Engineer: The target is a bacterial DUF2200 domain-containing protein, or possibly one domain of it. Its site combines hydrophobic helix surfaces, a run of lysines and neighbouring loops.

The target sequence is: MIEHKIFTMNFANIYSLYIKKITKKGRTIDELHDLIYWLTGFDGASLDEILKKQVSFRDFFHIAPALNPERHKIKGSICGIKIESISDPLMKEIRYLDKIVDDLAKGKTLERIKTRL

The starting binder, a nanobody, is: EVQLVESGGGLVQPGGSLRLSCAASGFTSDERVTAWFRQAPGKEREGVSGIDTNSGSTYYADSVKGRFTISSDNAKNTVYLQMNSLRPEDTAVYYCARRDDLGNLLTYPFAADYWGKGTLVTVSS

Structure prediction before any mutation:
């Protein structure tokens, strides 16, 4: 019921955390970008611009050009809670992104992540 | 190899005490922040307490202030959570998490670089 402090966090800092997570597991920044583009409709130029503007996590999703309807197929647990049980729409969007980053870090192929096979 | 191992969980009556330990191996002494999280069934994992082992700065969630004390033994690379005046609502799996830089670890648990596997604390009469 409370507004989560994550909503106002600077997305550029979160992006840096994502890079750290996936590169520790031998994954590439290009793979991370491919997933971000797939989920949000950003491209290289528009993502770069949003990072420079240091927008909040809330504004990142608000500005996203085309949130992928396939994101609703993203299931499973992240940080100890099932994504399908989340009621707050913005928290759910954040956990979709967290989940695909976690999947990448755990060694799943981009195809498996996008198709949920 | 980097590992975090929690211990000290168990069954305790309301008003009782437990001391949890988070033993770290494979880390350097430069790593700064260790935090305890807990997760009750059906709830999100929530931050309980944290310590910057270099500065000694500590943080507590409002629900545990005055009852829980976090401390560190840097020579043993171990962080402790002393839990006093335990209540049934403290029942949860307790996890330690560690990060090698200052961040909003308690605010954004996905920011943690390393997690332990958890230790169960049950407070029941």
């Amino acid at each position: 019921m409370i507004e989560h402090k994550i909503f106002t966090m600077n997305f550029a800092n979160i992006y840096s955390l994502y890079i750290k997570k996936i590169t520790k597991k031998g994954r590439t920044i290009d793979e991370l970008h491919d997933l971000i583009y797939w989920l949000t409709g950003f491209d290289g130029a528009s993502l770069d611009e949003i990072l420079k503007k240091q927008v909040s996590f809330r504004d990142f999703f608000h500005i996203a050009p085309a949130l992928n309807p396939e994101r609703h197929k993203i299931k499973g647990s992240i940080c100890g809670i099932k994504i399908e049980s989340i009621s707050d729409p913005l928290m759910k969007e954040i956990r979709y992104l967290d989940k695909i980053v976690d999947d990448l870090a755990k060694g799943k192929t981009l195809e498996r992540i996008k198709t949920r096979l | 190899e980097v590992q975090l191992v929690e211990s000290g969980g168990g069954l305790v009556q309301p008003g009782g005490s437990l001391r949890l330990s988070c033993a770290a191996s494979g880390f350097t002494s430069d790593e700064r922040v260790t935090a305890w999280f807990r997760q009750a069934p059906g709830k999100e994992r929530e931050g309980v307490s944290g310590i910057d082992t270099n500065s000694g700065s500590t943080y507590y969630a409002d629900s545990v202030k005055g009852r829980f004390t976090i401390s560190s033994d840097n020579a043993k690379n171990t962080v402790y959570l002393q839990m006093n005046s335990l209540r049934p609502e403290d029942t949860a799996v307790y996890y330690c998490a560690r990060r090698d830089d200052l961040g909003n670890l308690l605010t954004y648990p996905f920011a943690a670089d390393y997690w332990g596997k958890g230790t169960l604390v049950t407070v029941s009469s």

Analyst: All structures and outcomes here are computed, so experiments might show something different. Numbering is sequential along each chain, with no antibody scheme. The binder mainly uses its CDR3 loop, while framework residues Q39, E44 and R45 meet the target loop from C79 to I81.

Engineer: In CDR3, D100 forms a salt bridge with target K20. What does D100→P do?

Analyst: Computed binding stays about the same, and the parent sequence is kept. Proline rests against K20, and binder R99 no longer sits near that lysine. Relief of this repulsion may offset the lost bridge.

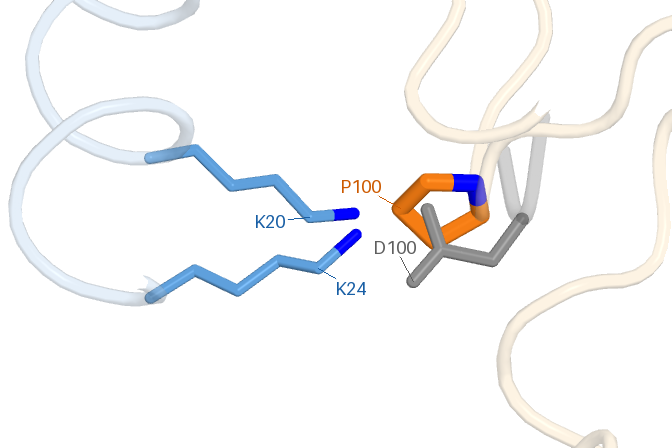
D100→P beside target K20 and K24, with the old side chain gray, the new one orange and target residues blue. Here and below, any dashes link polar atoms that lie close in one sampled model; the text follows the consensus of the predictions, so the two can differ.

Engineer: Y108 in CDR3 touches target I6, M9, I14, L17 and D98, and hydrogen-bonds to Y18 and D98. What about Y108→G?

Analyst: Predicted affinity decreases, and no reliable pose emerges. Glycine presumably leaves that hydrophobic patch uncovered and the polar groups without their partner.

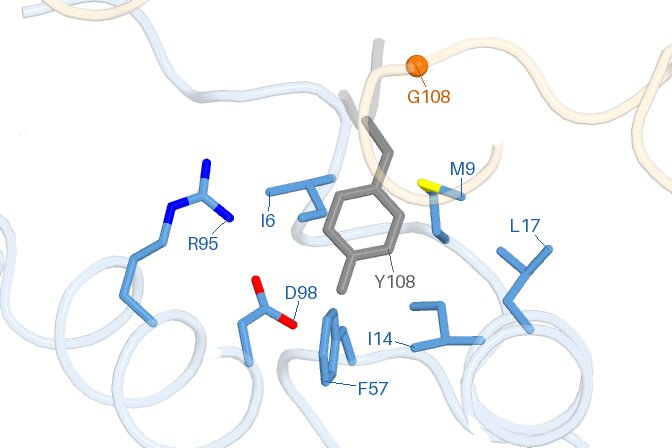
Y108→G laid onto the earlier pose, among target I6, M9, I14, L17 and D98.

Engineer: E31 in CDR1 has no consistent target contact. How does E31→D fare?

Analyst: Predicted affinity is essentially unchanged, so glutamate stays. Aspartate also finds no steady partner, which may explain it, although binder E44 gains contact with target M91 and binder D100 bridges to target K24.

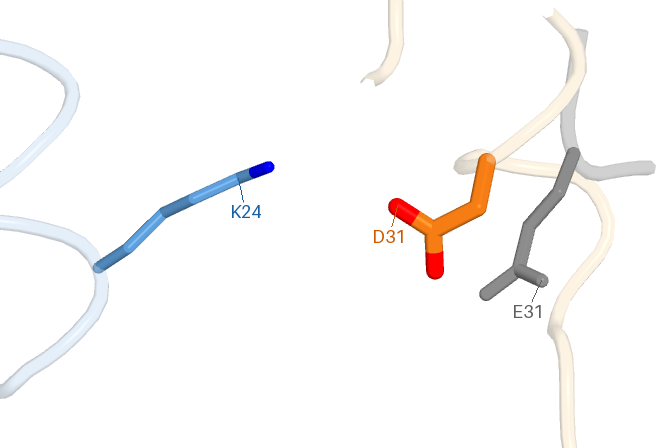
E31→D near target K24, with the old binder laid onto the new pose.

Engineer: Y108→F keeps the ring against the target's hydrophobic patch but removes the hydroxyl that bonds to Y18 and D98. What happens?

Analyst: The mutant is predicted to bind more weakly, and its placement is uncertain. That suggests the hydroxyl helps anchor the ring.

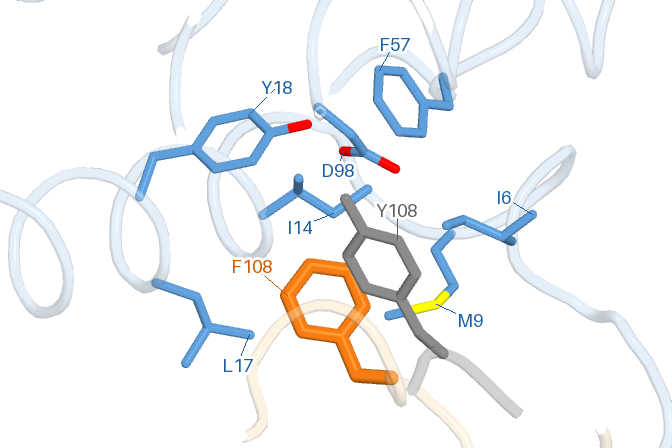
Y108→F with target I6, I14, Y18 and D98.

Engineer: D113 in CDR3 makes a salt bridge with target K24. And D113→T?

Analyst: Computed binding goes down, with no dependable pose. Threonine probably gives up the charge pairing while offering little in exchange.

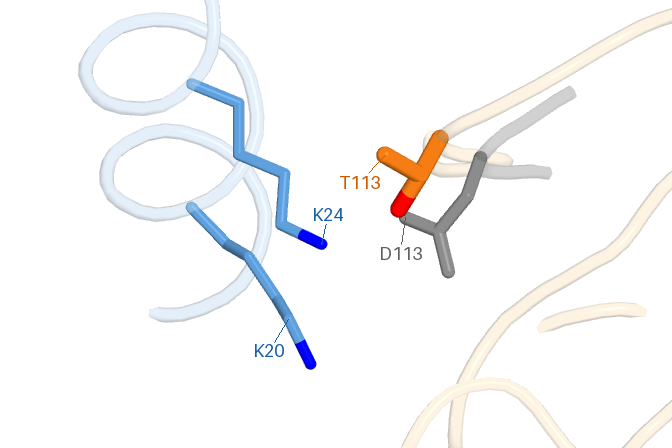
D113→T beside target K20 and K24.

Engineer: R99 in CDR3 sits close to target K20, another positive charge. What comes of R99→D?

Analyst: It is predicted to boost binding and enters the parent sequence. D99 forms a salt bridge with target K24, so attraction likely replaces repulsion. Other contacts shift too: binder Y108 reaches target F57, and binder F110 reaches target I81 and R95. Both let go of target Y18, and binder T107 leaves target K5.

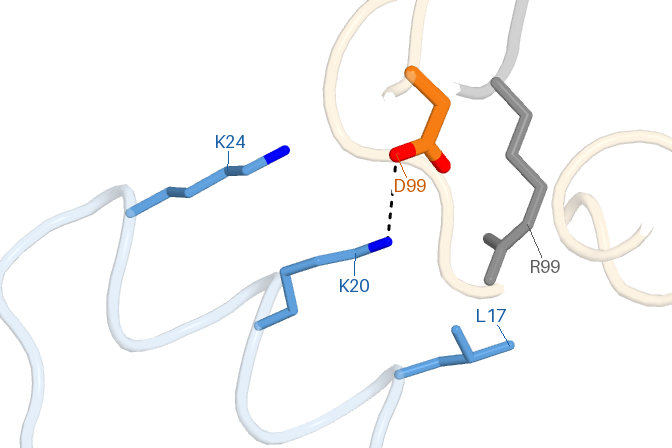
R99→D with target L17, K20 and K24.

Engineer: With D99 now paired to target K24, what does D99→E do?

Analyst: Predicted affinity decreases sharply, and the binder cannot be placed with confidence. The charge is the same, so the extra methylene may put the carboxylate in an unsuitable spot.

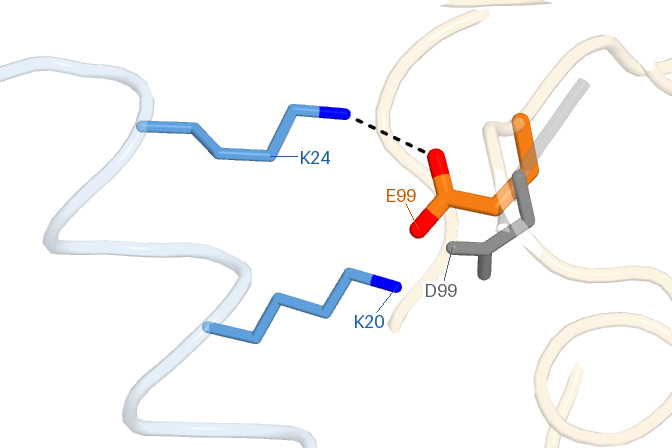
D99→E near target K20 and K24.

Engineer: In this parent sequence, binder E31 also bridges to target K24. How about E31→Y?

Analyst: Computed binding holds roughly level, and the replacement is not kept. Tyrosine lies against K24, perhaps trading charge pairing for comparable packing along the lysine's hydrocarbon stem.

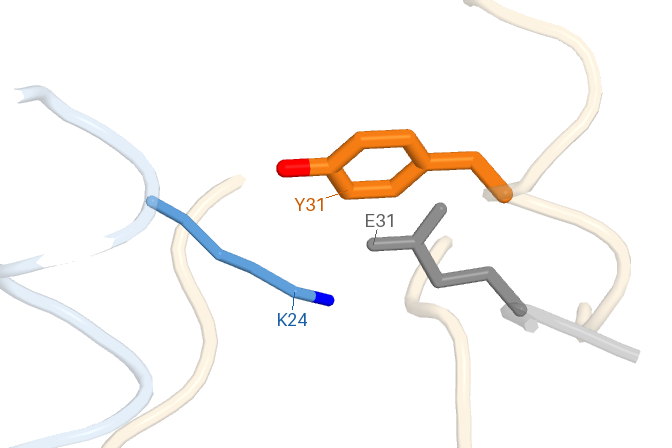
E31→Y beside target K24.

Engineer: Binder Y108 now touches target I6, M9, I14 and F57, and hydrogen-bonds to D98. What follows from Y108→D?

Analyst: This is a far poorer predicted binder, with no trustworthy pose. Aspartate would bring a negative charge into hydrophobic surroundings and close to the acidic D98, both probably costly.

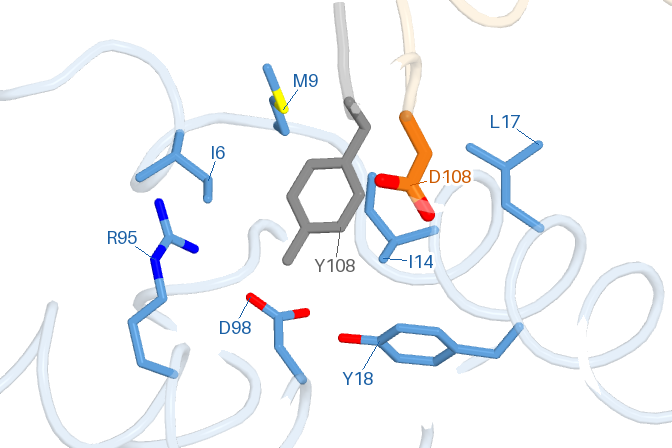
Y108→D laid onto the earlier pose, among target I6, M9, I14 and D98.

Engineer: And Y108→F on this parent sequence, starting from those same contacts?

Analyst: Computed binding goes down. Phenylalanine contacts target I6, I14, L17 and Y18, but loses M9, F57 and D98. Binder F110 shifts from target I81 and R95 toward Y18 and K21. In the framework, E44 gains a bridge to target R95, while R45 leaves target C79. The hydrogen bond to D98 seems to hold the ring in register.

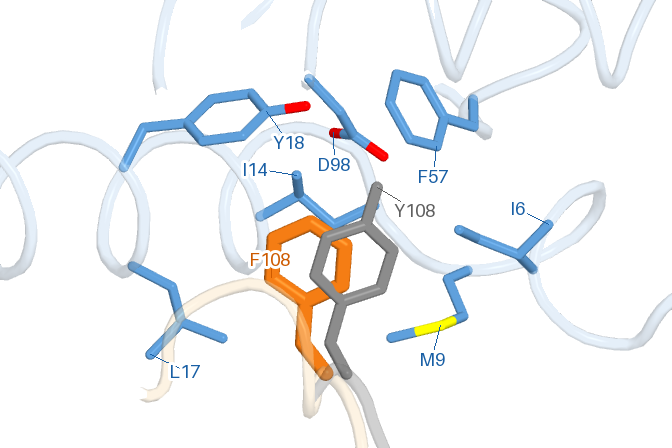
Y108→F with target I6, I14, L17, Y18, F57 and D98.

Engineer: Y108→V puts a branched hydrophobic residue where the ring meets target I6, I14 and F57. How does that go?

Analyst: It is predicted to bind much more weakly, and the pose is unresolved. Valine is probably too short to fill the space, and its side chain cannot hydrogen-bond.

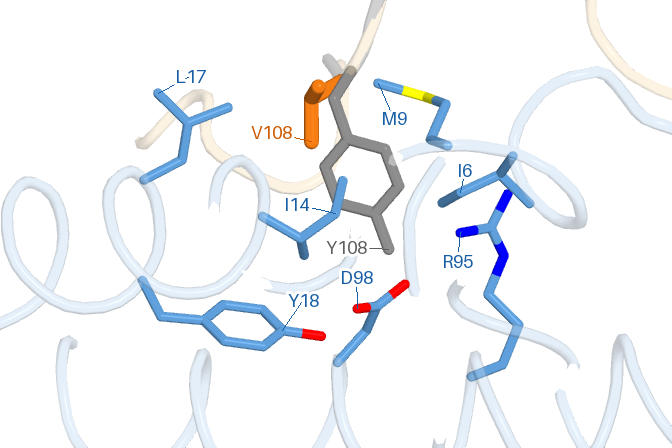
Y108→V among target I6, M9, I14 and D98.

Engineer: F110 in CDR3 lies against target I78, C79, I81, R95 and D98, with its backbone bonded to K21. What about F110→Y?

Analyst: Predicted affinity increases greatly, and this mutant becomes the parent sequence. Tyrosine keeps those contacts except I81 and adds a hydrogen bond to R95. Framework Q39 also bonds to the backbone of target C79, and framework E44 bridges to target R95. The hydroxyl likely secures a ring that already fits.

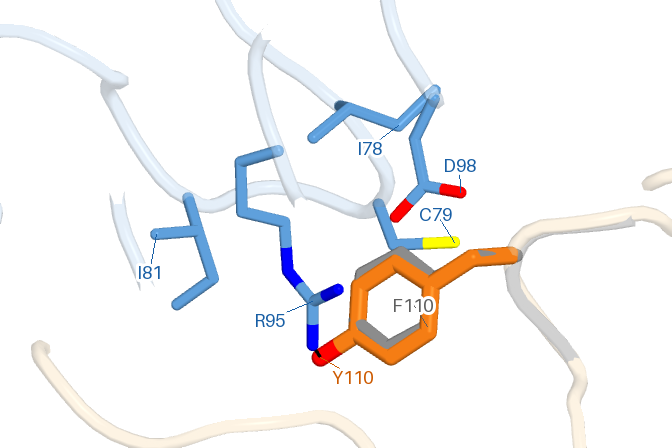
F110→Y with target I78, C79, I81, R95 and D98.

Engineer: Binder Y108 still touches target I6, I14 and F57 and bonds to D98. What does Y108→K give?

Analyst: Computed binding goes down steeply, leaving no convincing pose. Lysine could in principle pair with D98, but a flexible, charged chain seems a poor substitute for a ring among hydrophobic residues.

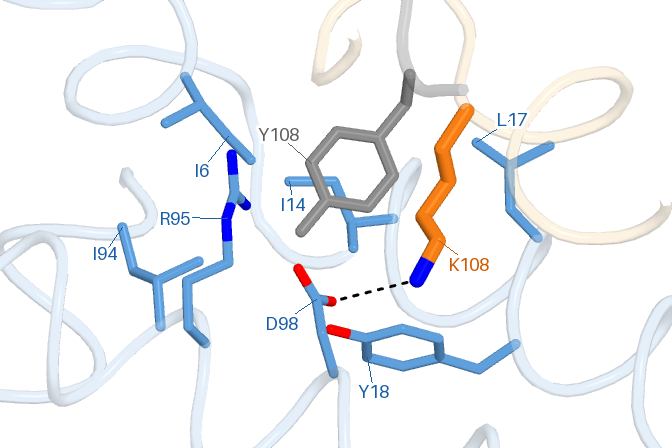
Y108→K among target I6, I14, I94 and D98.

Engineer: With Y110 in place, how does Y108→V fare in that same pocket beside target D98?

Analyst: It is again a much poorer predicted binder, without a well-defined placement. Binder Y110 apparently cannot compensate for losing the other tyrosine.

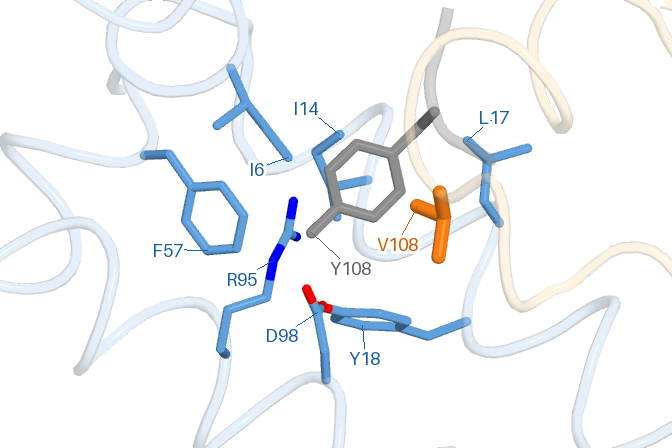
Y108→V with target I6, I14, F57 and D98.

Engineer: A111 in CDR3 rests on target L17. What is the effect of A111→W?

Analyst: It is predicted to diminish binding severely. There is no reliable structure to explain why, but tryptophan may be too bulky for a position so near the helix.

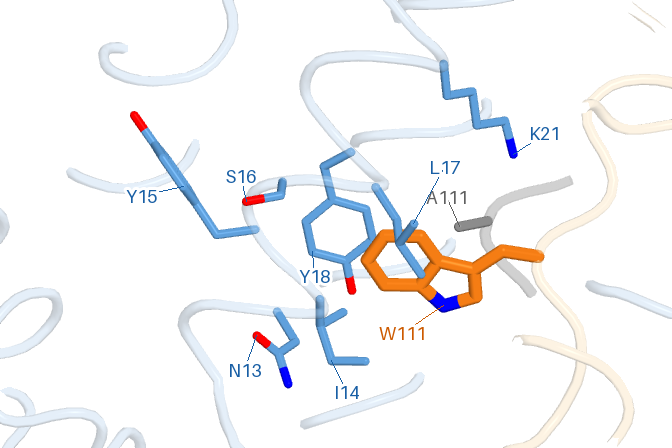
A111→W laid onto the earlier pose, near target I14, L17, Y18 and K21.

Engineer: T107 in CDR3 only grazes target M9. And T107→M?

Analyst: Predicted affinity decreases greatly. Methionine settles against target I78, C79 and D98, the surface binder Y110 uses in the parent sequence. Y110 loses its backbone bond to target K21, binder Q39 its bond to target C79, and binder E31 its bridge to target K24. The longer side chain may compete with Y110 and displace the loop.

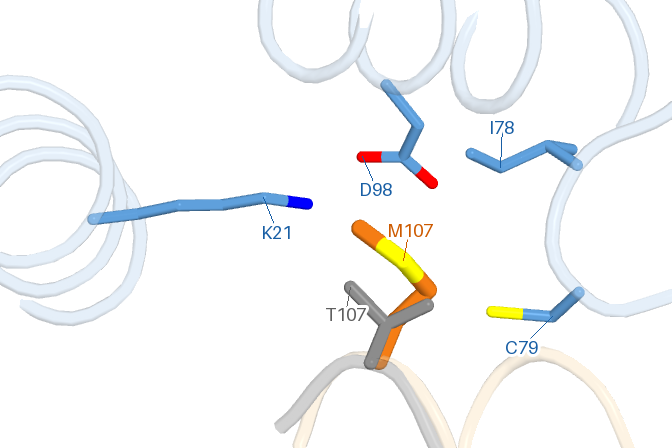
T107→M with target K21, I78, C79 and D98, the old binder laid onto the new pose.

Engineer: Binder Y110 covers target I78, C79 and D98, and hydrogen-bonds to R95 and K21. What happens with Y110→D?

Analyst: The mutant is predicted to bind far more weakly. It adopts a different pose, with aspartate touching target L17 and bridging to K20. That charge pair apparently cannot replace the aromatic packing.

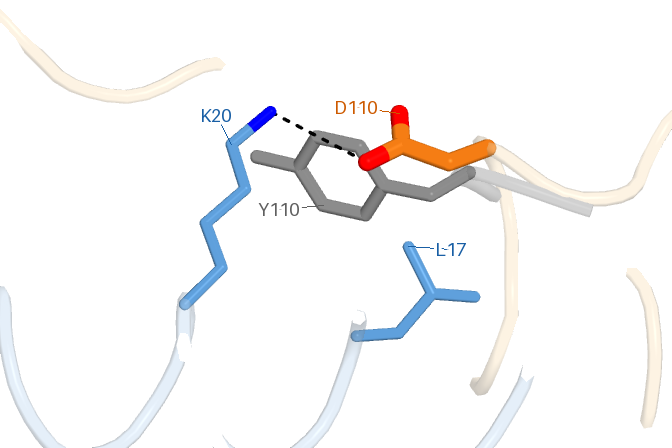
Y110→D near target L17 and K20, with the old binder laid onto the new pose.

Engineer: Binder D113 now touches target K21 and forms a salt bridge with K25. What does D113→I do?

Analyst: Computed binding goes up, and the replacement is carried forward. Isoleucine lies across target K21, K24 and K25. Binder D99 gains a bridge to target K20 and binder Q39 touches target G80, while binder Y114 leaves K25. Isoleucine probably covers the lysines' hydrocarbon stems better than the smaller, polar threonine could, although D113→T has a different parent sequence, so the comparison is imperfect.

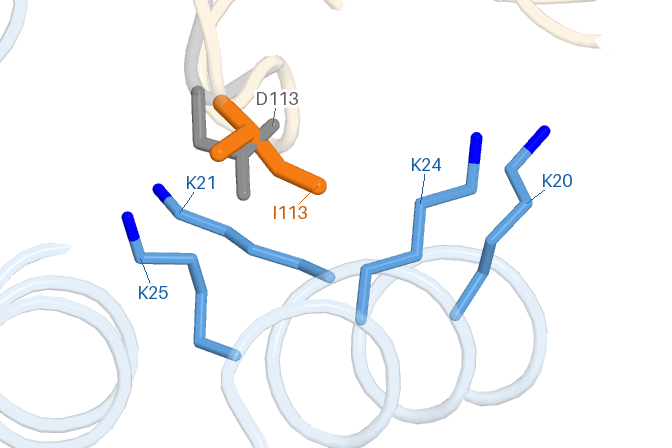
D113→I with target K20, K21, K24 and K25.

Engineer: Which design comes out best overall?

Analyst: The one combining R99→D, F110→Y and D113→I. It is predicted to bind far more tightly than the starting nanobody, and its interface is modelled with confidence.

Its sequence is: EVQLVESGGGLVQPGGSLRLSCAASGFTSDERVTAWFRQAPGKEREGVSGIDTNSGSTYYADSVKGRFTISSDNAKNTVYLQMNSLRPEDTAVYYCARDDDLGNLLTYPYAAIYWGKGTLVTVSS

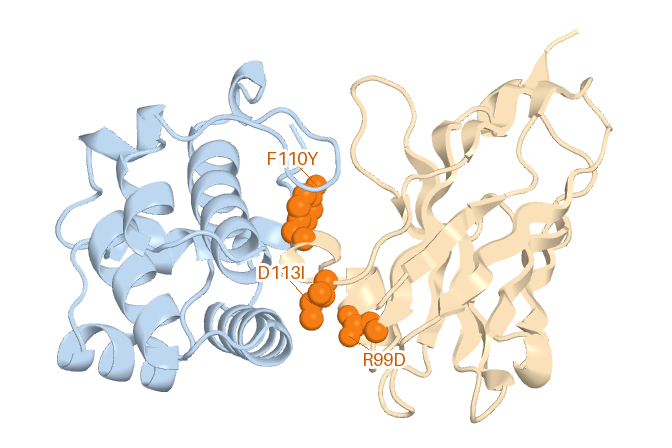
The whole final complex, with the target pale blue, the binder pale orange and the side chains from R99→D, F110→Y and D113→I as orange spheres.

Engineer: So what does this target want from a binder?

Analyst: The predictions favor tyrosines at binder positions 108 and 110, each combining ring packing with a hydrogen bond. Y108 covers target I6, I14 and F57 and bonds to D98, while Y110 covers target I78 and C79 and bonds to R95. Framework Q39, E44 and R45 support them along the target loop.

Facing the target's lysines, they favor aspartate at binder position 99 and hydrophobic isoleucine at 113, so both the charged tips and the nonpolar stems are used. Binder E31 and D100 add salt bridges, though these positions tolerate the replacements tried.

The predictions argue against replacing either tyrosine, putting arginine or even glutamate at 99, or using threonine at 113. They also favor keeping T107 and A111 small, probably so the rings beside them have room to sit.